# Fitting a minibinder to a thioredoxin family protein

A methionine on the target's last helix sits at the centre of this binding site, with tryptophans nearby and glutamates on either side. The target is a thioredoxin family protein from Gammaproteobacteria, and the design is an 87-residue minibinder. Every structure and binding effect here is a model prediction, not an experimental finding.

Target sequence: MSGITIMSKQPPGGRCSLYMRYAETLKQHLGIEFDIRFCDDGVEVPPPAMLIDDVLVAPSDGVILSPEDIAASLRNRLTEDQVAGLGQLLEETQERWMEEWSDA

Starting binder: HENWTPQSLRDLAKLNKLIALGDEVKSLVQKGKISVREGRARLKKIRSGMYNIIKRKGPPKSLREKGKKAFFDLIAFEDELPPNANQ

Predicted structure:
Amino acid sequence: MSGITIMSKQPPGGRCSLYMRYAETLKQHLGIEFDIRFCDDGVEVPPPAMLIDDVLVAPSDGVILSPEDIAASLRNRLTEDQVAGLGQLLEETQERWMEEWSDA
Amino acid sequence: HENWTPQSLRDLAKLNKLIALGDEVKSLVQKGKISVREGRARLKKIRSGMYNIIKRKGPPKSLREKGKKAFFDLIAFEDELPPNANQ
Repeated sequence: MSGITIMSKQPPGGRCSLYMRYAETLKQHLGIEFDIRFCDDGVEVPPPAMLIDDVLVAPSDGVILSPEDIAASLRNRLTEDQVAGLGQLLEETQERWMEEWSDA
Repeated sequence: HENWTPQSLRDLAKLNKLIALGDEVKSLVQKGKISVREGRARLKKIRSGMYNIIKRKGPPKSLREKGKKAFFDLIAFEDELPPNANQ
């Protein structure tokens, strides 16, 4: 696993902020390192985006990555034990983020 | 196999109203009938209403998924708005 890259505007919008929170969860749970690349719309992969092993993870709904999108992207690289509960951890991350963002 | 209680049906109706209100606010911002700053403030209140539905314990999966999609659709719209008028 070579790592995660978050493509982000500066300052980050809501979606970029969520993707960073997902990356933090993945680091804490699996030890995967991540990097944040601040950029504008003029790059090949414009923000908001997440790359895993330098491959873009495409949101299934075309709008925003879900816990399921991220877990599916990782499933081929992880054991069943590593993936088991990952969706739940990412779901919890999303729900905490939604609560915080709703108060903002 | 989803369990639709009377409360969940009321929440669905409320969610549908919030979606329609969000569409109206998006339109007002896009047409310049309200400022970006006012649009953001109204959309934030609408998103809070959606979150209150989503966070309820025990709703059907499809209701929670619909609520989350609607919530993040508003987030995506707001992300593409110009910076706040405070600049």

That methionine is the target's M98. The binder's second and third helices gather around it, and the third reaches on toward the target's G14 and R15. Each trial makes a few swaps in the parent, meaning the best binder so far.

## Trial 1

Q: What does K44->N/R47->K/F72->K do to the interaction with the target?

A: It is predicted to loosen it. The binder's F72 lies in a mostly greasy patch formed by the target's L18, I64, Q94, W97 and M98. Lysine hydrogen bonds to Q94 but leaves L18, and its charge probably suits the patch poorly. On the second helix, K47 gains a hydrogen bond to the target's W101 backbone, while N44 loses one to the A104 backbone.

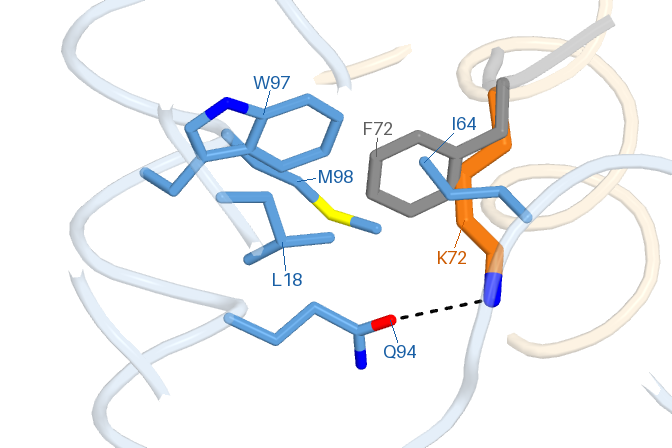
F72->K beside the target's L18, I64, Q94, W97 and M98, with the old side chain gray, the new one orange and target residues blue. The close-ups each come from a single predicted structure, whose polar contacts are dashed; the text follows the consensus of the predictions, so the two can differ.

## Trial 2

Q: How does the F72->W/N86->S variant bind compared with the parent?

A: More weakly, by prediction. The larger ring reaches the target's R15 but gives up Q94 and W97, and the binder's I75 slips off the target's W101. Tryptophan seems to sit differently in this setting. Position 86, in the binder's tail, makes no lasting contact either way.

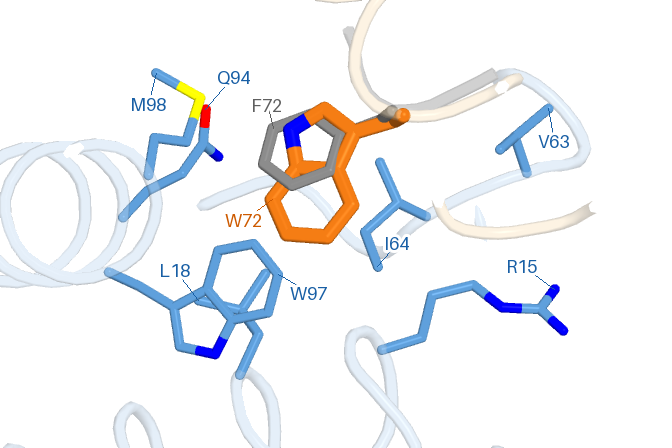
F72->W among the target's R15, L18, I64, Q94, W97 and M98.

## Trial 3

Q: Does R64->K/I75->L/E80->Q improve binding?

A: No, predicted binding gets worse. On the binder's third helix, K64 drops the salt bridge arginine makes with the target's E95, and neutral Q80 gives up those with the target's K9 and R15. L75 keeps isoleucine's contacts and adds R15, so the lost charge pairs are the likelier cause.

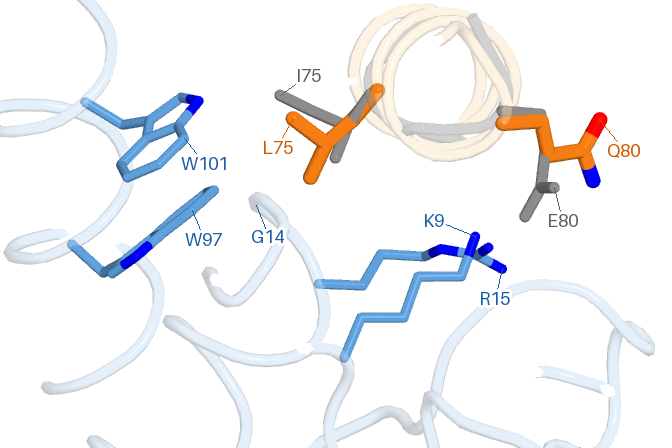
I75->L and E80->Q near the target's K9, G14, R15, W97 and W101.

## Trial 4

Q: Is F71->M/D79->E/E80->Q a better, worse or equivalent binder?

A: A much worse one, as modelled. Q80 again forfeits the salt bridges to the target's K9 and R15. Yet M71 still touches the target's M98, and E79 keeps aspartate's bonds to R15 and the G14 backbone. The binder's F72 loses the target's L18, but the contacts don't fully explain so large a drop.

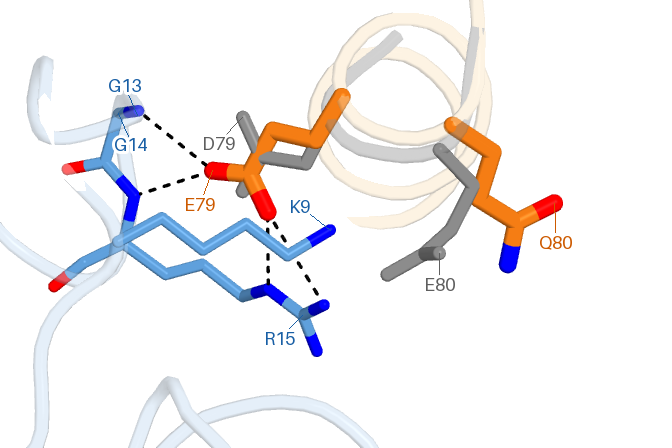
D79->E and E80->Q beside the target's K9, G13, G14 and R15.

## Trial 5

Q: Does K68->Q/F72->Y/D79->S make this a weaker binder?

A: Yes, far weaker in prediction, with no reliable bound arrangement to inspect. In the parent, K68 pairs with the target's E91 and E95, and D79 with its R15. Neutralising both while adding a hydroxyl to the greasy patch may remove too much at once.

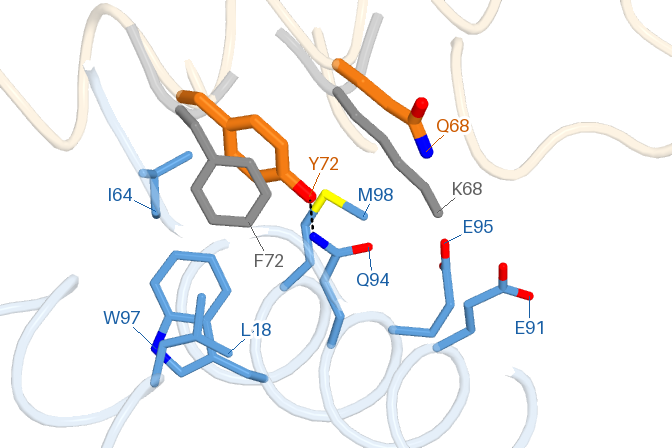
F72->Y and K68->Q with the target's L18, I64, E91, E95, W97 and M98.

## Trial 6

Q: What effect does Y51->L/F72->Y/I75->V have on the interaction?

A: The modelled interaction loosens. Y72 holds on to only the target's I64 out of phenylalanine's whole patch. The smaller L51 no longer reaches the target's S102, and V75 falls short of its W101. Each swap covers less surface, which plausibly adds up.

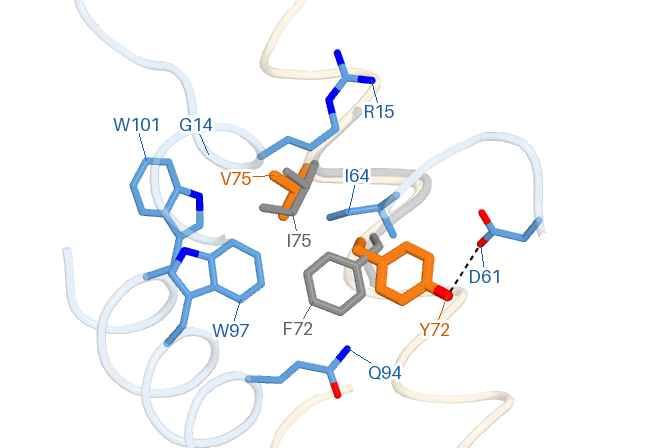
F72->Y and I75->V near the target's G14, I64, W97 and W101.

## Trial 7

Q: How does R47->E/N86->S compare with the parent?

A: It is predicted to bind far more tightly, and becomes the new parent. The binder's R47 only grazes the target's W101 and S102, whereas E47 hydrogen bonds to W101, presumably accepting from the ring NH. The binder's K44 now bonds to the W101 backbone, and its F71 settles against W97 and W101. With S86 still off the interface, glutamate is the likely source of the gain.

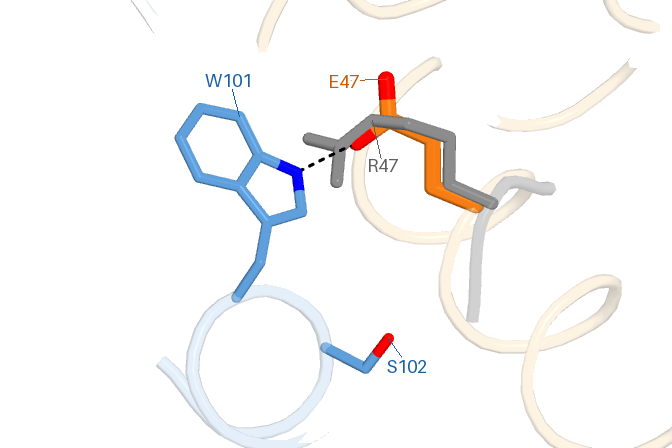
R47->E next to the target's W101 and S102.

## Trial 8

Q: Does Y51->F/A85->S strengthen binding?

A: No, it is roughly neutral in prediction, so the parent stays. F51 rests on the target's M98, E99 and S102 just as tyrosine does, suggesting the hydroxyl adds little. Position 85 in the binder's tail has no stable contact before or after.

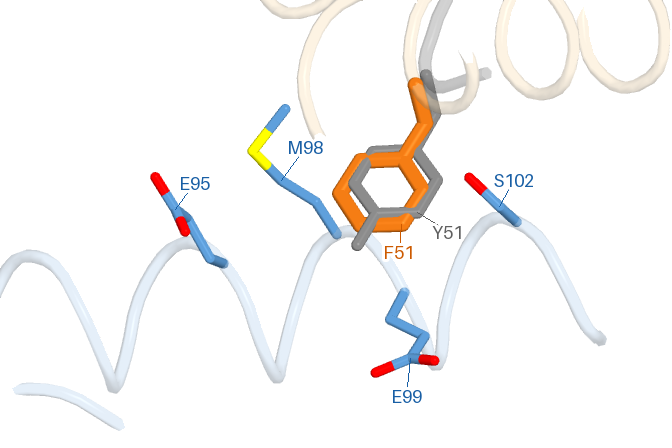
Y51->F against the target's M98, E99 and S102.

## Trial 9

Q: Is I46->V/E47->R better, worse or equivalent?

A: Worse, by prediction. Restoring arginine removes the hydrogen bond to the target's W101, along with the contacts the binder's K44 and F71 gain in trial 7. Position 46 stays out of the interface and S86 is still present, which strengthens the case for the acid at 47.

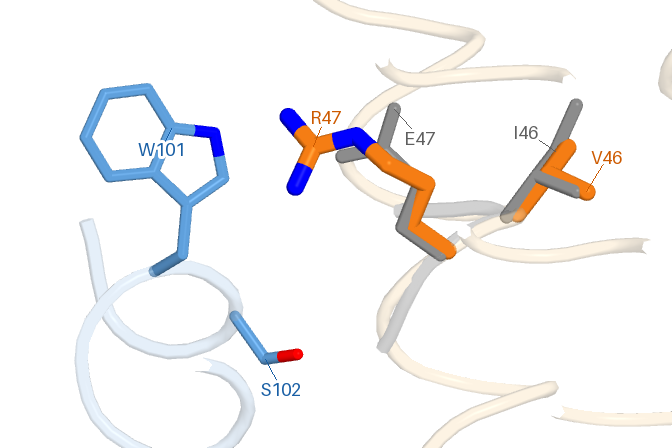
E47->R and I46->V, with the target's W101 and S102.

## Trial 10

Q: Does Y51->L/F71->S/F72->H weaken binding?

A: Yes, the predicted loss is large, and no dependable complex emerges. The parent's rings at these positions all touch the target's M98, with F71 and F72 also meeting W97. Smaller or more polar replacements probably leave that oily surface poorly covered.

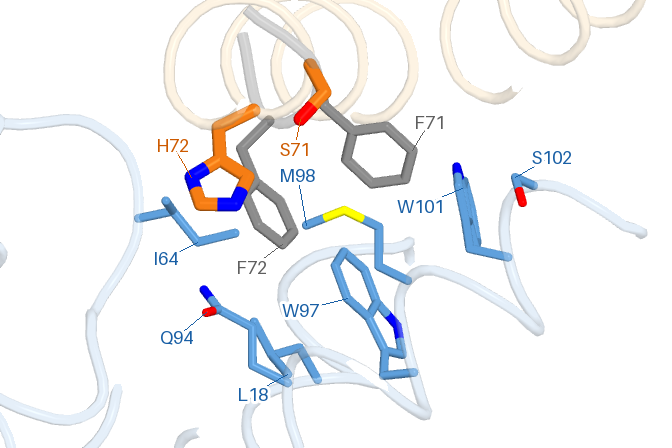
F72->H and F71->S with the target's L18, I64, W97, M98 and W101.

## Trial 11

Q: What does Y51->R/F71->S/F72->Y do to the interaction?

A: It is expected to loosen it greatly, and the binder's placement is too uncertain to read. Arginine could in principle pair with the target's E99, but it replaces a ring lying on M98. Serine again strips away the binder's F71 ring, though no swap can be blamed alone.

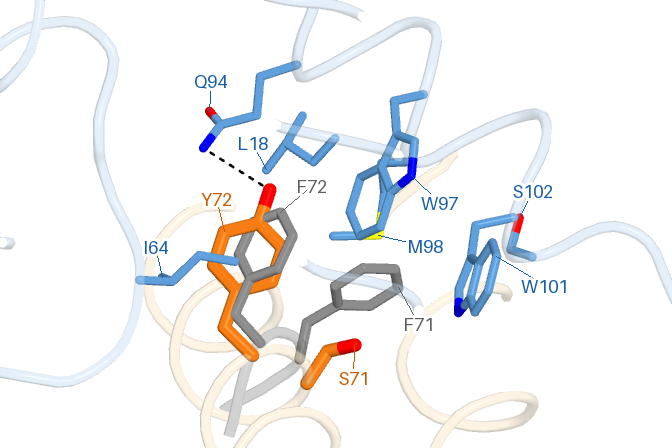
F72->Y and F71->S with the target's L18, I64, W97, M98 and W101.

## Trial 12

Q: How does the Y51->W/E65->R/F72->W variant bind relative to the parent?

A: More tightly, as modelled, and it takes over as parent. W51 trades the target's S102 for E95, keeps M98 and hydrogen bonds to E99, which also gains a salt bridge from the binder's K55. W72 retains phenylalanine's whole patch and adds the target's R15. R65 has no lasting contact, though a positive charge may suit the acidic helix nearby.

F72->W is also part of the predicted loss in trial 2, where it lets go of the target's Q94 and W97. Its fit apparently depends on the rest of the binder, and the credit here belongs to the swaps as a set.

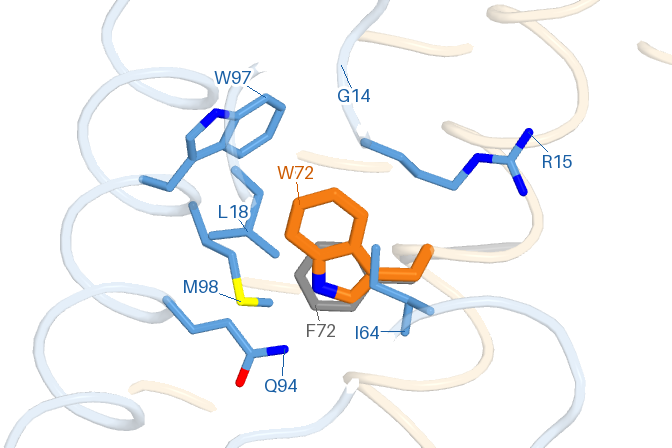
F72->W among the target's R15, L18, I64, Q94, W97 and M98.

## Trial 13

Q: Does E78->Q/D79->E/E80->K improve binding?

A: No, predicted binding is about the same, and the parent is kept. Position 78 only brushes the target's W101 either way. E79 keeps the salt bridge and backbone hydrogen bond to the target's R15, while K80 abandons the bridges to K9 and R15. An acid at 80 thus looks dispensable in this parent, so its loss may not be what drives trials 3 and 4.

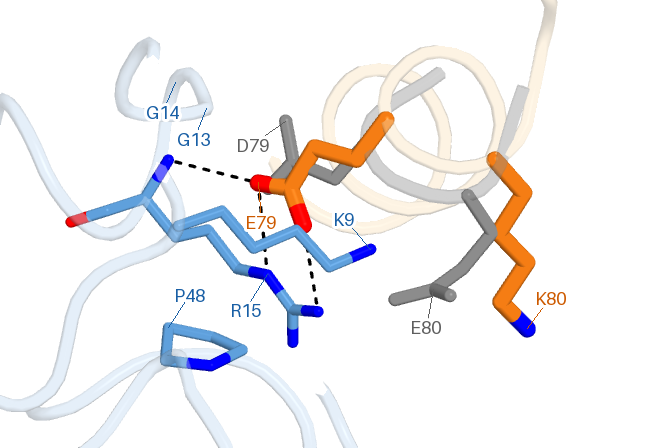
D79->E and E80->K near the target's K9, G13, G14 and R15.

## Trial 14

Q: Is W72->Y/D79->G a better, worse or equivalent binder?

A: Much worse, by prediction. The binder's D79 pairs with the target's R15 and hydrogen bonds to the backbone of G14 and R15, a classic way for an acid to cap the start of a helix. Glycine keeps only a backbone bond to the target's K9. Y72 holds most of its patch but also leaves R15, and the binder's W51 and K55 lose their bonds to the target's E99.

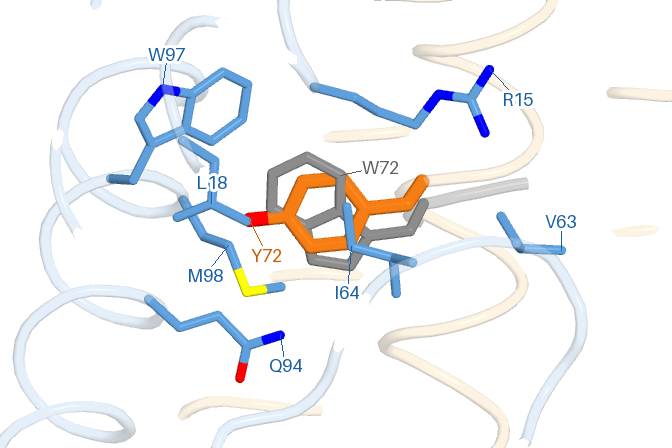
W72->Y beside the target's R15, L18, I64, Q94, W97 and M98.

## Trial 15

Q: Does E47->D/K69->R make this a weaker binder?

A: No, modelled binding is essentially unchanged, and the parent stands. D47 lies against the target's W101 and hydrogen bonds to it as glutamate does, so the carboxylate seems to matter more than chain length. R69 merely skims the target's D61, which lysine touches, at no evident cost.

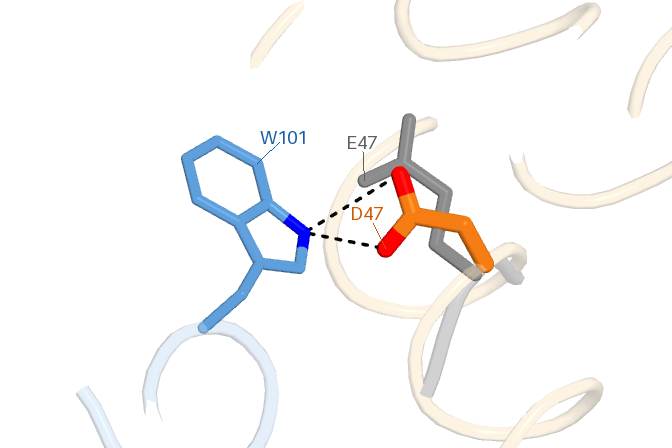
E47->D next to the target's W101.

## Trial 16

Q: What does F71->V/W72->L do to the interaction?

A: It loosens it sharply in prediction. V71 keeps the target's M98 but loses W97 and W101, and L72 retains only I64 and M98. Both remain hydrophobic, so greasiness alone seems insufficient: spanning this surface probably takes broad rings.

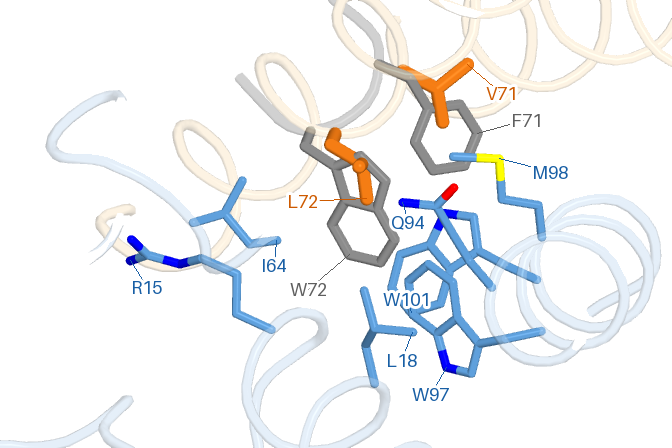
W72->L and F71->V with the target's L18, I64, W97, M98 and W101.

## Trial 17

Q: How does E47->R/W51->Y/W72->F compare with the parent?

A: It is predicted to bind far more weakly. These swaps restore the starting residues, undoing the hydrogen bonds to the target's W101 and E99 and the ring contact with R15. The binder's R65 and S86 remain, so they evidently cannot sustain the gains by themselves.

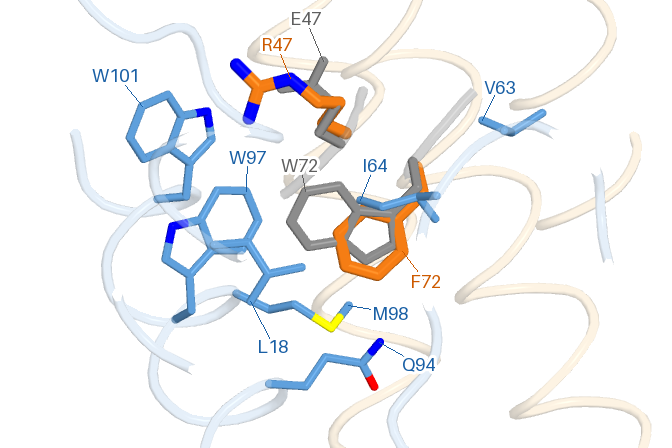
W72->F and E47->R with the target's L18, I64, W97, M98 and W101.

## Trial 18

Q: Does W51->N/K68->Y/E78->L improve binding?

A: No, predicted binding is much worse, with no trustworthy bound structure. Asparagine lacks the ring W51 lays across the target's E95, M98 and E99, and tyrosine cannot supply K68's salt bridges to E91 and E95. Those losses probably matter more than the swap at peripheral position 78.

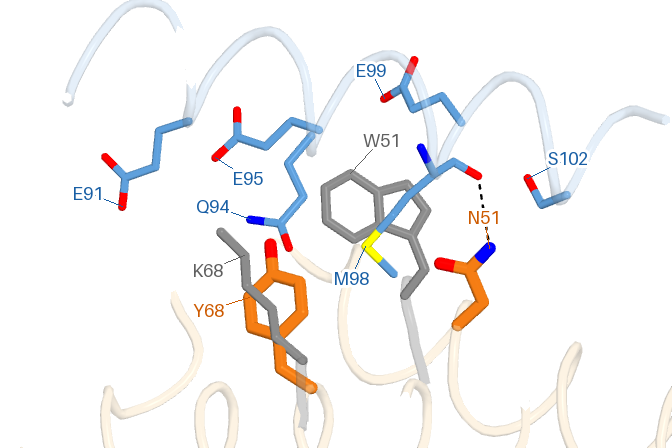
K68->Y and W51->N with the target's E91, Q94, E95, M98 and E99.

## Trial 19

Q: Is W51->F/I54->V/D79->L better, worse or equivalent?

A: Far worse, as modelled, and the complex is too uncertain to show contacts. Leucine can neither pair with the target's R15 nor accept the backbone hydrogen bonds that D79 does. It is the main suspect, since F51 is tolerated in trial 8 and the parent's I54 hardly reaches the target's M98.

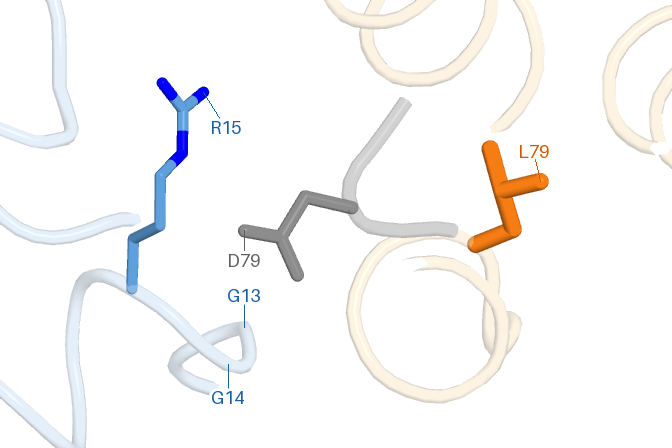
D79->L beside the target's G13, G14 and R15.

## What this target wants

The best design is the parent from trial 12, carrying R47->E/Y51->W/E65->R/F72->W/N86->S. It is predicted to bind far better than the start, with a confidently modelled interface.

Final binder: HENWTPQSLRDLAKLNKLIALGDEVKSLVQKGKISVREGRARLKKIESGMWNIIKRKGPPKSLRRKGKKAFWDLIAFEDELPPNASQ

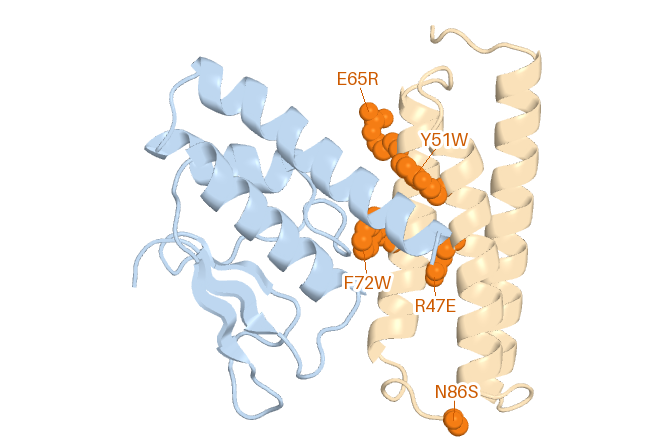
The final complex, with the target pale blue, the binder pale orange and side chains that differ from the start as orange spheres.

The predictions favor an aromatic core around the target's M98, W97 and W101: a ring at binder position 51, phenylalanine at 71, and phenylalanine or tryptophan at 72, with I75 alongside. Tryptophans at 51 and 72 do best together with E47 and R65.

Around that core, they favor an acid at binder position 47 to hydrogen bond with the target's W101, and another at 79 to meet R15 and the neighbouring backbone. Positive side chains at binder positions 55, 57, 64 and 68 complement the target's E91, E95 and E99. Positions 69, 78 and 80 appear more forgiving.

The predictions disfavor arginine at binder position 47, small or polar replacements for the core rings, tyrosine at 72, and loss of charge at 68 or 79. Each of these is tested alongside other swaps, so the patterns are firmer than the verdict on any single residue.